The target is a bacterial LytTR family transcriptional regulator.

Target sequence: MKMIAIEDVVYFQAEDKYTKVVTGDGEALIRKSIKDLFEELDADAFWQIHRGTIVNLRAIARVDRDWRDQPVITLKGRDEKLTVSRTFAHRFKAM

Starting nanobody, numbered sequentially along its chain: QVQLVESGGGLVQAGGSLRLSCAASGFTVSTKNMGWYRQAPGKQRELVAAISSGGSTNYGDSVKGRFTISRGNAKNTVYLQMNSLSVEDTAVYYCAKLLFNSLGVQYIVFQGYWGQGTQVTVSS

Here is the predicted structure of the unmutated complex.
Amino acid sequence: MKMIAIEDVVYFQAEDKYTKVVTGDGEALIRKSIKDLFEELDADAFWQIHRGTIVNLRAIARVDRDWRDQPVITLKGRDEKLTVSRTFAHRFKAM
Amino acid sequence: QVQLVESGGGLVQAGGSLRLSCAASGFTVSTKNMGWYRQAPGKQRELVAAISSGGSTNYGDSVKGRFTISRGNAKNTVYLQMNSLSVEDTAVYYCAKLLFNSLGVQYIVFQGYWGQGTQVTVSS
Repeated sequence: MKMIAIEDVVYFQAEDKYTKVVTGDGEALIRKSIKDLFEELDADAFWQIHRGTIVNLRAIARVDRDWRDQPVITLKGRDEKLTVSRTFAHRFKAM
Repeated sequence: QVQLVESGGGLVQAGGSLRLSCAASGFTVSTKNMGWYRQAPGKQRELVAAISSGGSTNYGDSVKGRFTISRGNAKNTVYLQMNSLSVEDTAVYYCAKLLFNSLGVQYIVFQGYWGQGTQVTVSS
């Protein structure tokens, strides 16, 4: 029986039939959809940023704006950037 | 507001039994994946028992056959019956809402709703 603490999750990302769970130490796959998963998560700690992506707010280092004025998320200790789609961008206007 | 409150721990002699309770508020336990984990001093957290929303159970190898997880729908409560306790079972026990991995037994523990846990101490 394996354990992943929710505090160690950086983001969730839809991937074909599965959702990828990204942690600092690696990745796991689960069969929950992003929609169903978001309904179970603490909305004060996890925000949806894309149809297929939920980010841990505590894993965000900073939020910048791209040339189209869309939010771009820099993650703590990671090189990849996460983009925020227009539908979800309103939650980041104060950031 | 989601809260989980663990109780039922205490001091017990080796070979004895205890029943832990986890009272939940802010959600219905019968429709969720629930579990118990434990942490002994200087050790990593260990998930010892899980019950799915469909009622399927799973156990860690060290407790299999001795521990039983169950739900009490009327009281919105999850239980852990612990039999044949040994000194190696000494730890603080916490309950949690879990997320199951569909490809195996990998679980995600929700940490935003921890209580103080309940101490179990097994004397020889």

Every structure and binding outcome here is predicted by computation, and none is measured.

## Round 1: Y107R

As a result of Y107R, predicted affinity falls. In the starting design, our first parent, Tyr107 of the binder's CDR3 loop rests against target Met1, while its backbone hydrogen-bonds to target Lys2 and Ile4. With arginine there, the binder has no reliable placement. A flexible, charged chain is probably a poor substitute for an aromatic ring beside methionine.

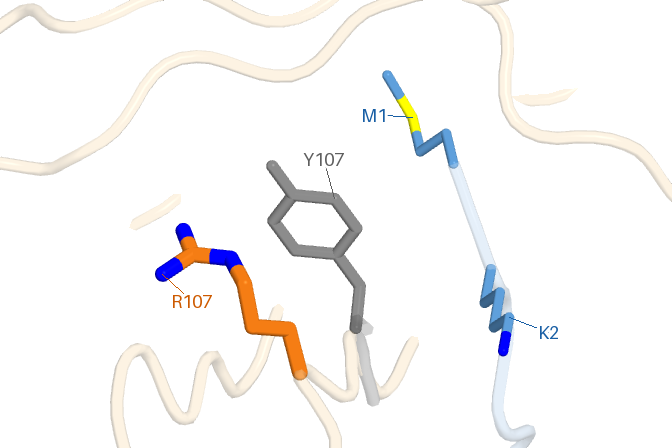
Y107R beside target Met1 and Lys2, overlaid on the parent's pose, with the old side chain gray, the new one orange and target residues blue. Here and below, any dashes link polar atoms that lie close in one sampled model; only those that persist from model to model count as bonds in the text.

## Round 2: Y107L

Judged against the parent, Y107L weakens predicted binding. Leucine keeps the position hydrophobic, yet the complex again becomes uncertain. Greasiness alone seems insufficient next to target Met1, which may prefer tyrosine's broad, flat face.

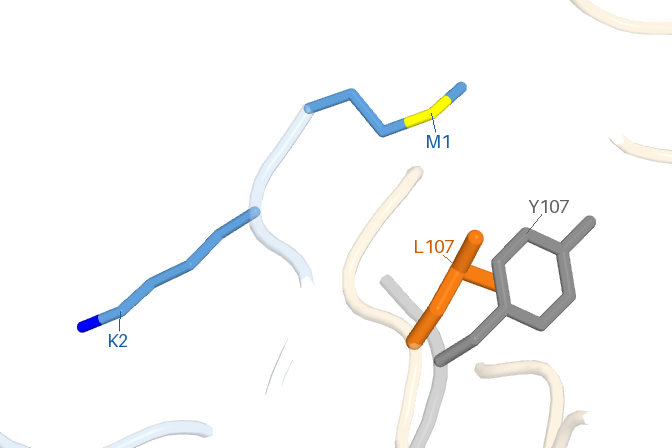
Y107L with target Met1 and Lys2.

## Round 3: Q106D + Y107D + F110A

For Q106D + Y107D + F110A, the predicted verdict is a loss. The parent's Gln106 lies against target Lys2, its Tyr107 against target Met1, and its Phe110 against target Glu40 and Leu41. All three CDR3 side chains shrink, and no convincing pose emerges. Lost packing surface is a plausible cause, though no single swap can be blamed.

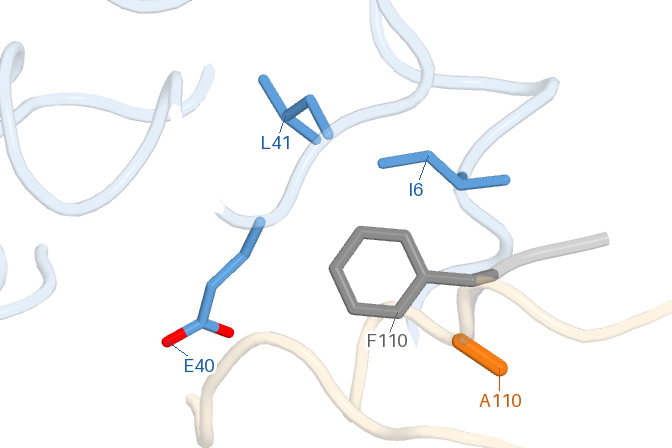
F110A overlaid on the parent's pose, with target Ile6, Glu40 and Leu41.

## Round 4: F100V + V105D + F110I

With F100V + V105D + F110I in CDR3, predicted affinity rises, and this variant becomes the parent. Binder position 100 still only grazes target Ile30, and Asp105 keeps valine's backbone hydrogen bond to target Lys2. The binder's Ile110 holds on to target Glu40 but gives up Leu41, while binder Tyr113 gains contact with target Glu7.

These modest changes do not clearly explain the gain. Aspartate may suit the positive charge around target Lys2, but its effect is not isolated.

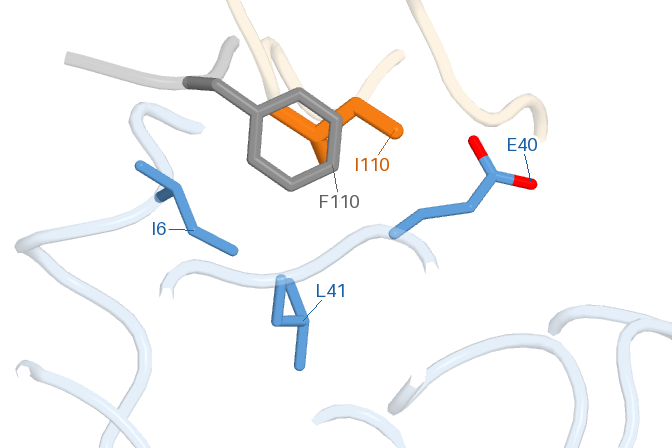
F110I near target Ile6, Glu40 and Leu41.

## Round 5: N58G

Compared with the new parent, N58G diminishes predicted binding. Binder Asn58, in CDR2, leans on target Met1, which glycine hardly reaches. The contact between binder Tyr113 and target Glu7 also disappears. Removing the side chain probably leaves the methionine less well enclosed.

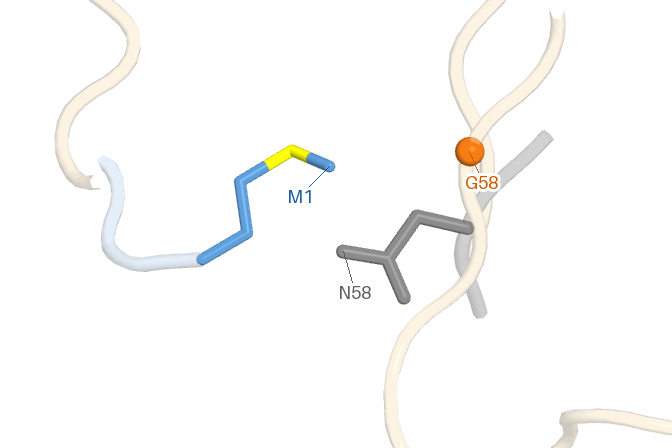
N58G next to target Met1.

## Round 6: D105G + Y107L + I108M

The computed verdict on D105G + Y107L + I108M is a large loss. Binder position 105 loses its backbone bond to target Lys2. The backbone bonds to target Lys2 and Ile4 that belonged to binder Tyr107 pass to Met108, and Leu107 lies against target Lys2, Ile4 and Ala28 instead of Met1.

This suggests that CDR3 has slipped by one residue along the target's strand. New contacts appear, including binder Ile110 on target Met3, but position 108 no longer packs against target Ile4, Ile6 and Val21.

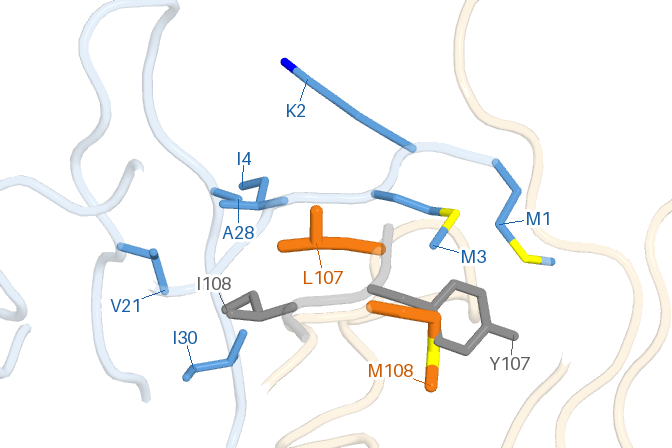
Y107L + I108M among target Met1, Lys2, Met3, Ile4, Val21 and Ala28.

## Round 7: N101K + I108L

As a result of N101K + I108L, modelled affinity improves, and both CDR3 swaps carry forward. Binder Asn101 only brushes target Leu29 and Ile30, and lysine finds no lasting partner. Binder Leu108 keeps target Ile4 and Ile6 while trading Val21 for Phe12.

Nearby, binder Val100 settles onto target Ile30, and binder Leu103 gains packing with target Tyr18 and a backbone bond to Leu29. Binder Tyr113 leaves target Glu7. The loop may sit better overall, through either swap or both.

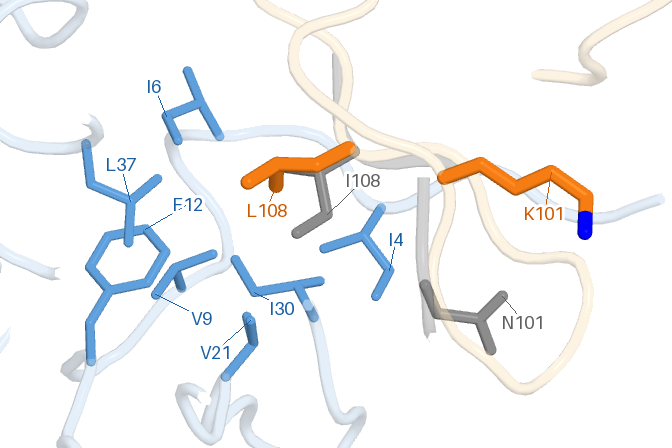
N101K + I108L with target residues including Ile4, Ile6, Phe12, Val21 and Ile30.

## Round 8: Y59K + L103F + D105M

Judged against the parent, Y59K + L103F + D105M sharply reduces predicted binding. Binder Tyr59, in CDR2, scarcely meets target Met1, but the other positions are well engaged: Leu103 with target Tyr18 and Leu29, and Asp105 with target Met1 and Lys2. The variant cannot be placed with confidence, so crowding by phenylalanine and the loss of aspartate's charge remain guesses.

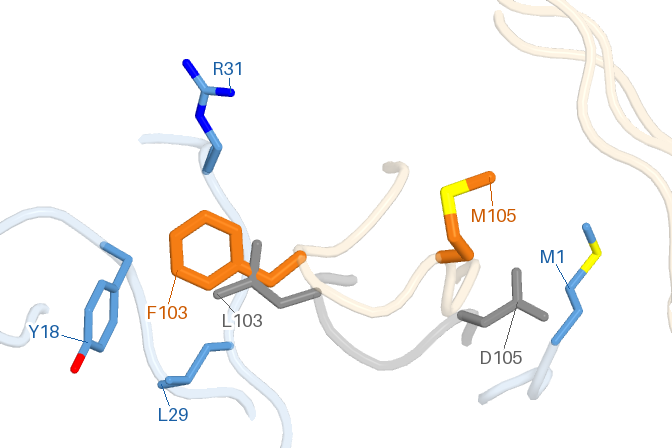
L103F + D105M with target Met1, Tyr18, Leu29 and Arg31.

## Round 9: A50E + Y107Q + Y113P

For A50E + Y107Q + Y113P, the prediction is a large loss. In the parent, Ala50 of CDR2 skims target Met1, Tyr107 packs against that same methionine, and binder Tyr113 has no stable contact. The variant yields no dependable pose. Losing the ring at 107 fits the earlier setbacks, though a new charge near methionine or a backbone-restricting proline could also hurt.

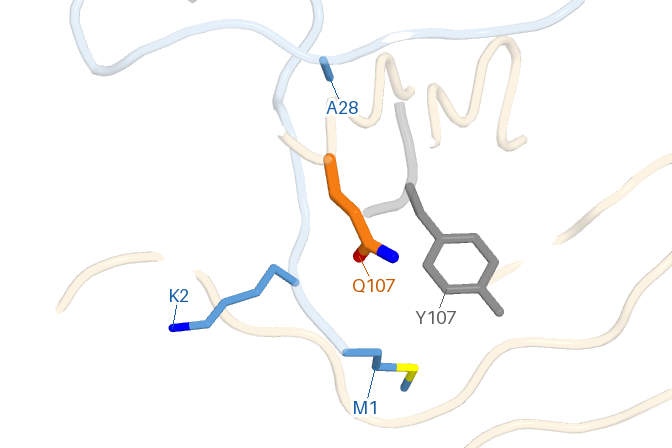
Y107Q overlaid on the parent's pose, with target Met1, Lys2 and Ala28.

## Round 10: S102G + D105P + Q106D

With S102G + D105P + Q106D in CDR3, expected affinity drops steeply. Binder position 102 remains peripheral, but Pro105 loses both target Met1 and the backbone bond to Lys2. Binder position 106 moves from target Ile4 to Lys2.

The pose shifts, parting binder Tyr107 from target Ile4, binder Leu108 from target Ile6, and binder Leu99 from target Lys32. Proline is rigid and lacks a backbone NH, so it may disturb the strand pairing, although it does not act alone here.

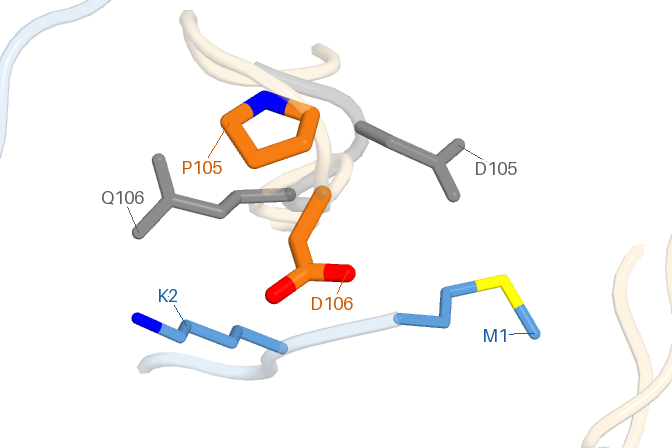
D105P + Q106D near target Met1 and Lys2, with the parent overlaid on the new pose.

## Round 11: N58Q

Relative to the parent, N58Q weakens modelled binding. Glutamine still reaches target Met1 from CDR2, but binder Asp105 stops packing there. Since both glycine and this longer amide fare worse, asparagine may be a good size to share the space around the methionine.

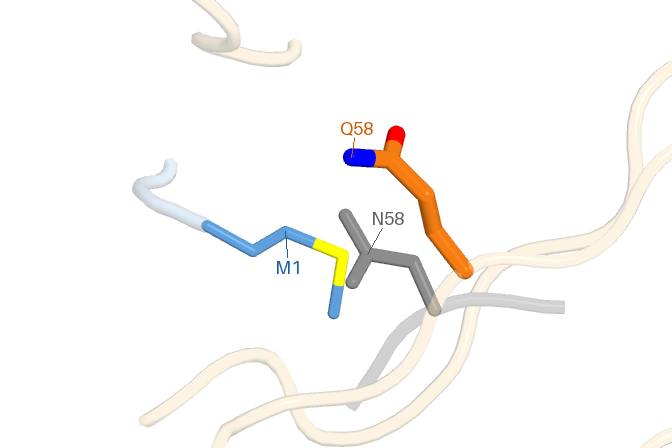
N58Q beside target Met1.

## Round 12: S102G + Q111Y

The predicted verdict on S102G + Q111Y is a large loss. Binder Gln111, in CDR3, lies against target Glu7, whereas tyrosine merely grazes target Ile6. The salt bridge from binder framework Arg45 to target Glu7 goes, as do the contacts of binder Asn58 and Leu99 with target Met1 and Lys32. The ring may fit poorly, or glycine may loosen the loop, even though position 102 makes little contact either way.

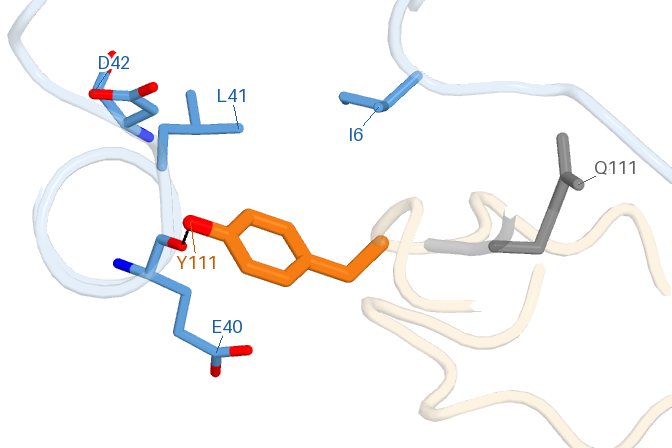
Q111Y near target Ile6, Glu40, Leu41 and Asp42, with the parent overlaid on the new pose.

## Round 13: N58I + Y59F + L103S

As a result of N58I + Y59F + L103S, much predicted affinity is lost. The CDR2 swaps alter the surroundings of target Met1, while a small polar serine replaces the binder leucine that covers target Tyr18 and Leu29. Either region could be responsible, and there is no trustworthy pose to tell them apart.

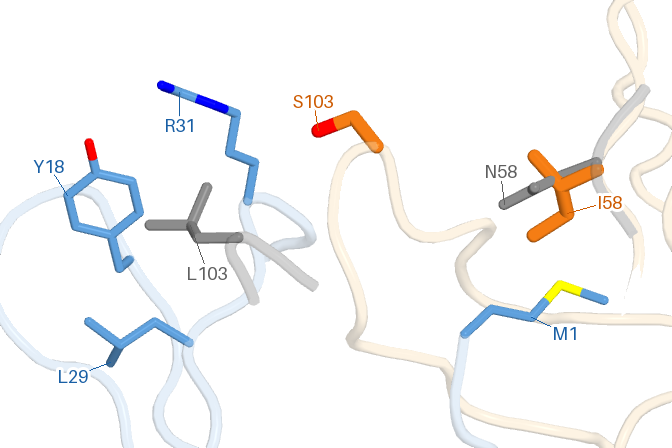
N58I + L103S overlaid on the parent's pose, with target Met1, Tyr18, Leu29 and Arg31.

## Round 14: S102G + D105V

Set against the parent, S102G + D105V greatly diminishes computed binding. Binder Val105 only brushes target Met1, and its backbone bond to target Lys2 passes to binder Gln106, which leaves target Ile4. Binder Asn58 and Leu99 again lose their hold on target Met1 and Lys32.

Valine makes that backbone bond in the starting design, so it is not inherently incompatible. Added flexibility from Gly102, still at the interface's edge, may contribute to the rearrangement.

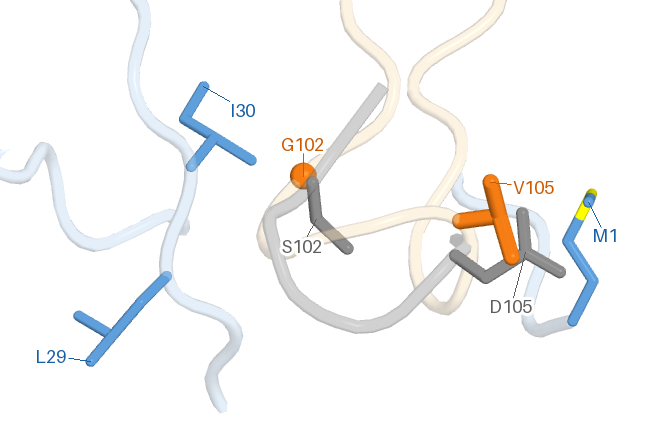
S102G + D105V near target Met1, Leu29 and Ile30, with the parent overlaid on the new pose.

## Round 15: I110R

For I110R, the predicted verdict is a gain, and the swap is kept. Binder Ile110 makes only glancing contact with target Ile6 and Glu40. Arginine hydrogen-bonds to the backbone of target Glu40 and rests against Asp42, so its reach and positive charge appear to suit this acidic patch.

Binder Leu99 moves from target Lys32 and Leu37 to Ile6, and binder Leu108 picks up target Val21. Target Glu7 gains a backbone hydrogen bond with binder Gln111 but loses its salt bridge to binder Arg45.

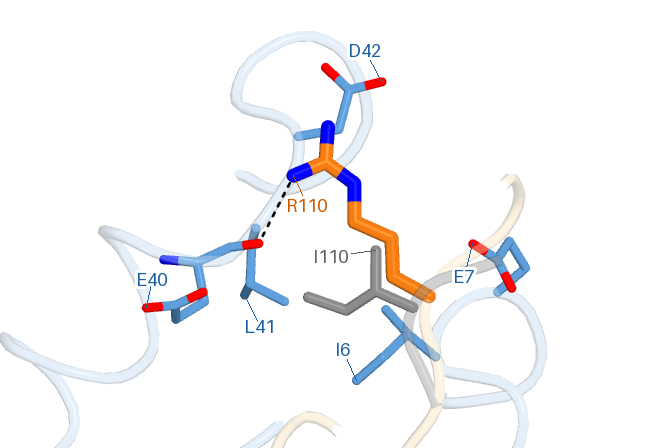
I110R with target Ile6, Glu7, Glu40, Leu41 and Asp42.

## Round 16: Q106T + L108I

With Q106T + L108I, predicted affinity falls sharply. Binder Thr106 adds target Met3 to glutamine's contacts with Lys2 and Ile4. Binder Ile108, however, keeps only target Ile6 and Val21, losing Ile4 and Ile30, and binder Gln111 loses its hydrogen bond to target Glu7. Both new side chains branch close to the backbone, which may spoil the fit, although earlier parents accommodate isoleucine at 108.

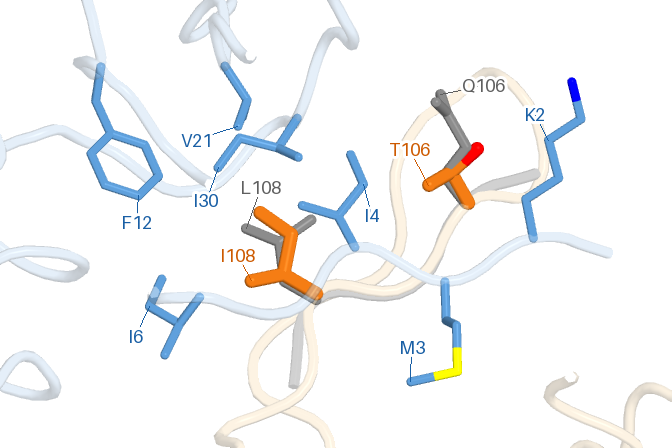
Q106T + L108I among target Lys2, Met3, Ile4, Ile6, Val21 and Ile30.

## The best design and what the target wants

The round 15 variant ranks highest, with predicted binding far better than the start's. It carries F100V + N101K + V105D + I108L + F110R.

Final sequence: QVQLVESGGGLVQAGGSLRLSCAASGFTVSTKNMGWYRQAPGKQRELVAAISSGGSTNYGDSVKGRFTISRGNAKNTVYLQMNSLSVEDTAVYYCAKLLVKSLGDQYLVRQGYWGQGTQVTVSS

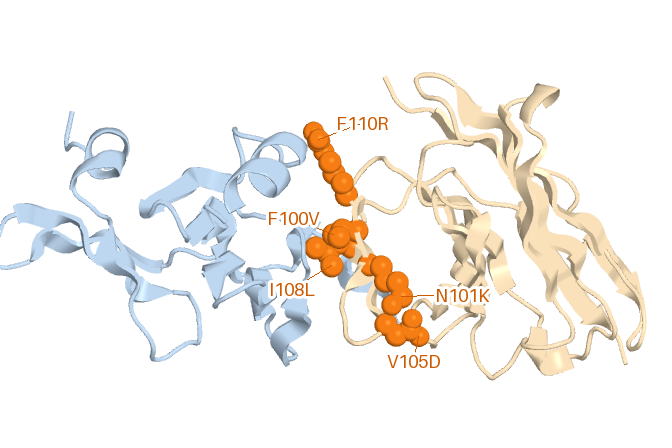
The final complex, with the target pale blue, the binder pale orange and side chains that differ from the start as orange spheres.

The predictions favor a CDR3 that runs along the target's N-terminal strand. In the confidently modelled final interface, binder Asp105, Tyr107 and Val109 pair backbone to backbone with the stretch containing target Lys2, Ile4 and Ile6. Side chains surround that pairing: the binder's aromatic Tyr107 and compact Asn58 join its Leu47 and Asp105 around target Met1, while binder Tyr37 and Val109 cover target Met3.

The target's hydrophobic surface appears to want aliphatic partners, with binder Leu108 on target Ile4, Ile6, Val21 and Ile30, binder Leu103 on target Tyr18 and Leu29, and binder Leu99 and Val100 alongside. At the acidic edge, the predictions favor long polar side chains: binder Arg110 by target Glu40 and Asp42, and binder Gln111 by target Glu7.

Single swaps argue against replacing the binder's Tyr107 ring or resizing its Asn58. With less certainty, because they appear only in combinations, the predictions also disfavor glycine at binder 102, glycine or proline at 105, and phenylalanine or serine at 103. Above all, they favor keeping CDR3 in register, since variants that slide its backbone bonds along the strand fare far worse even when they gain other contacts.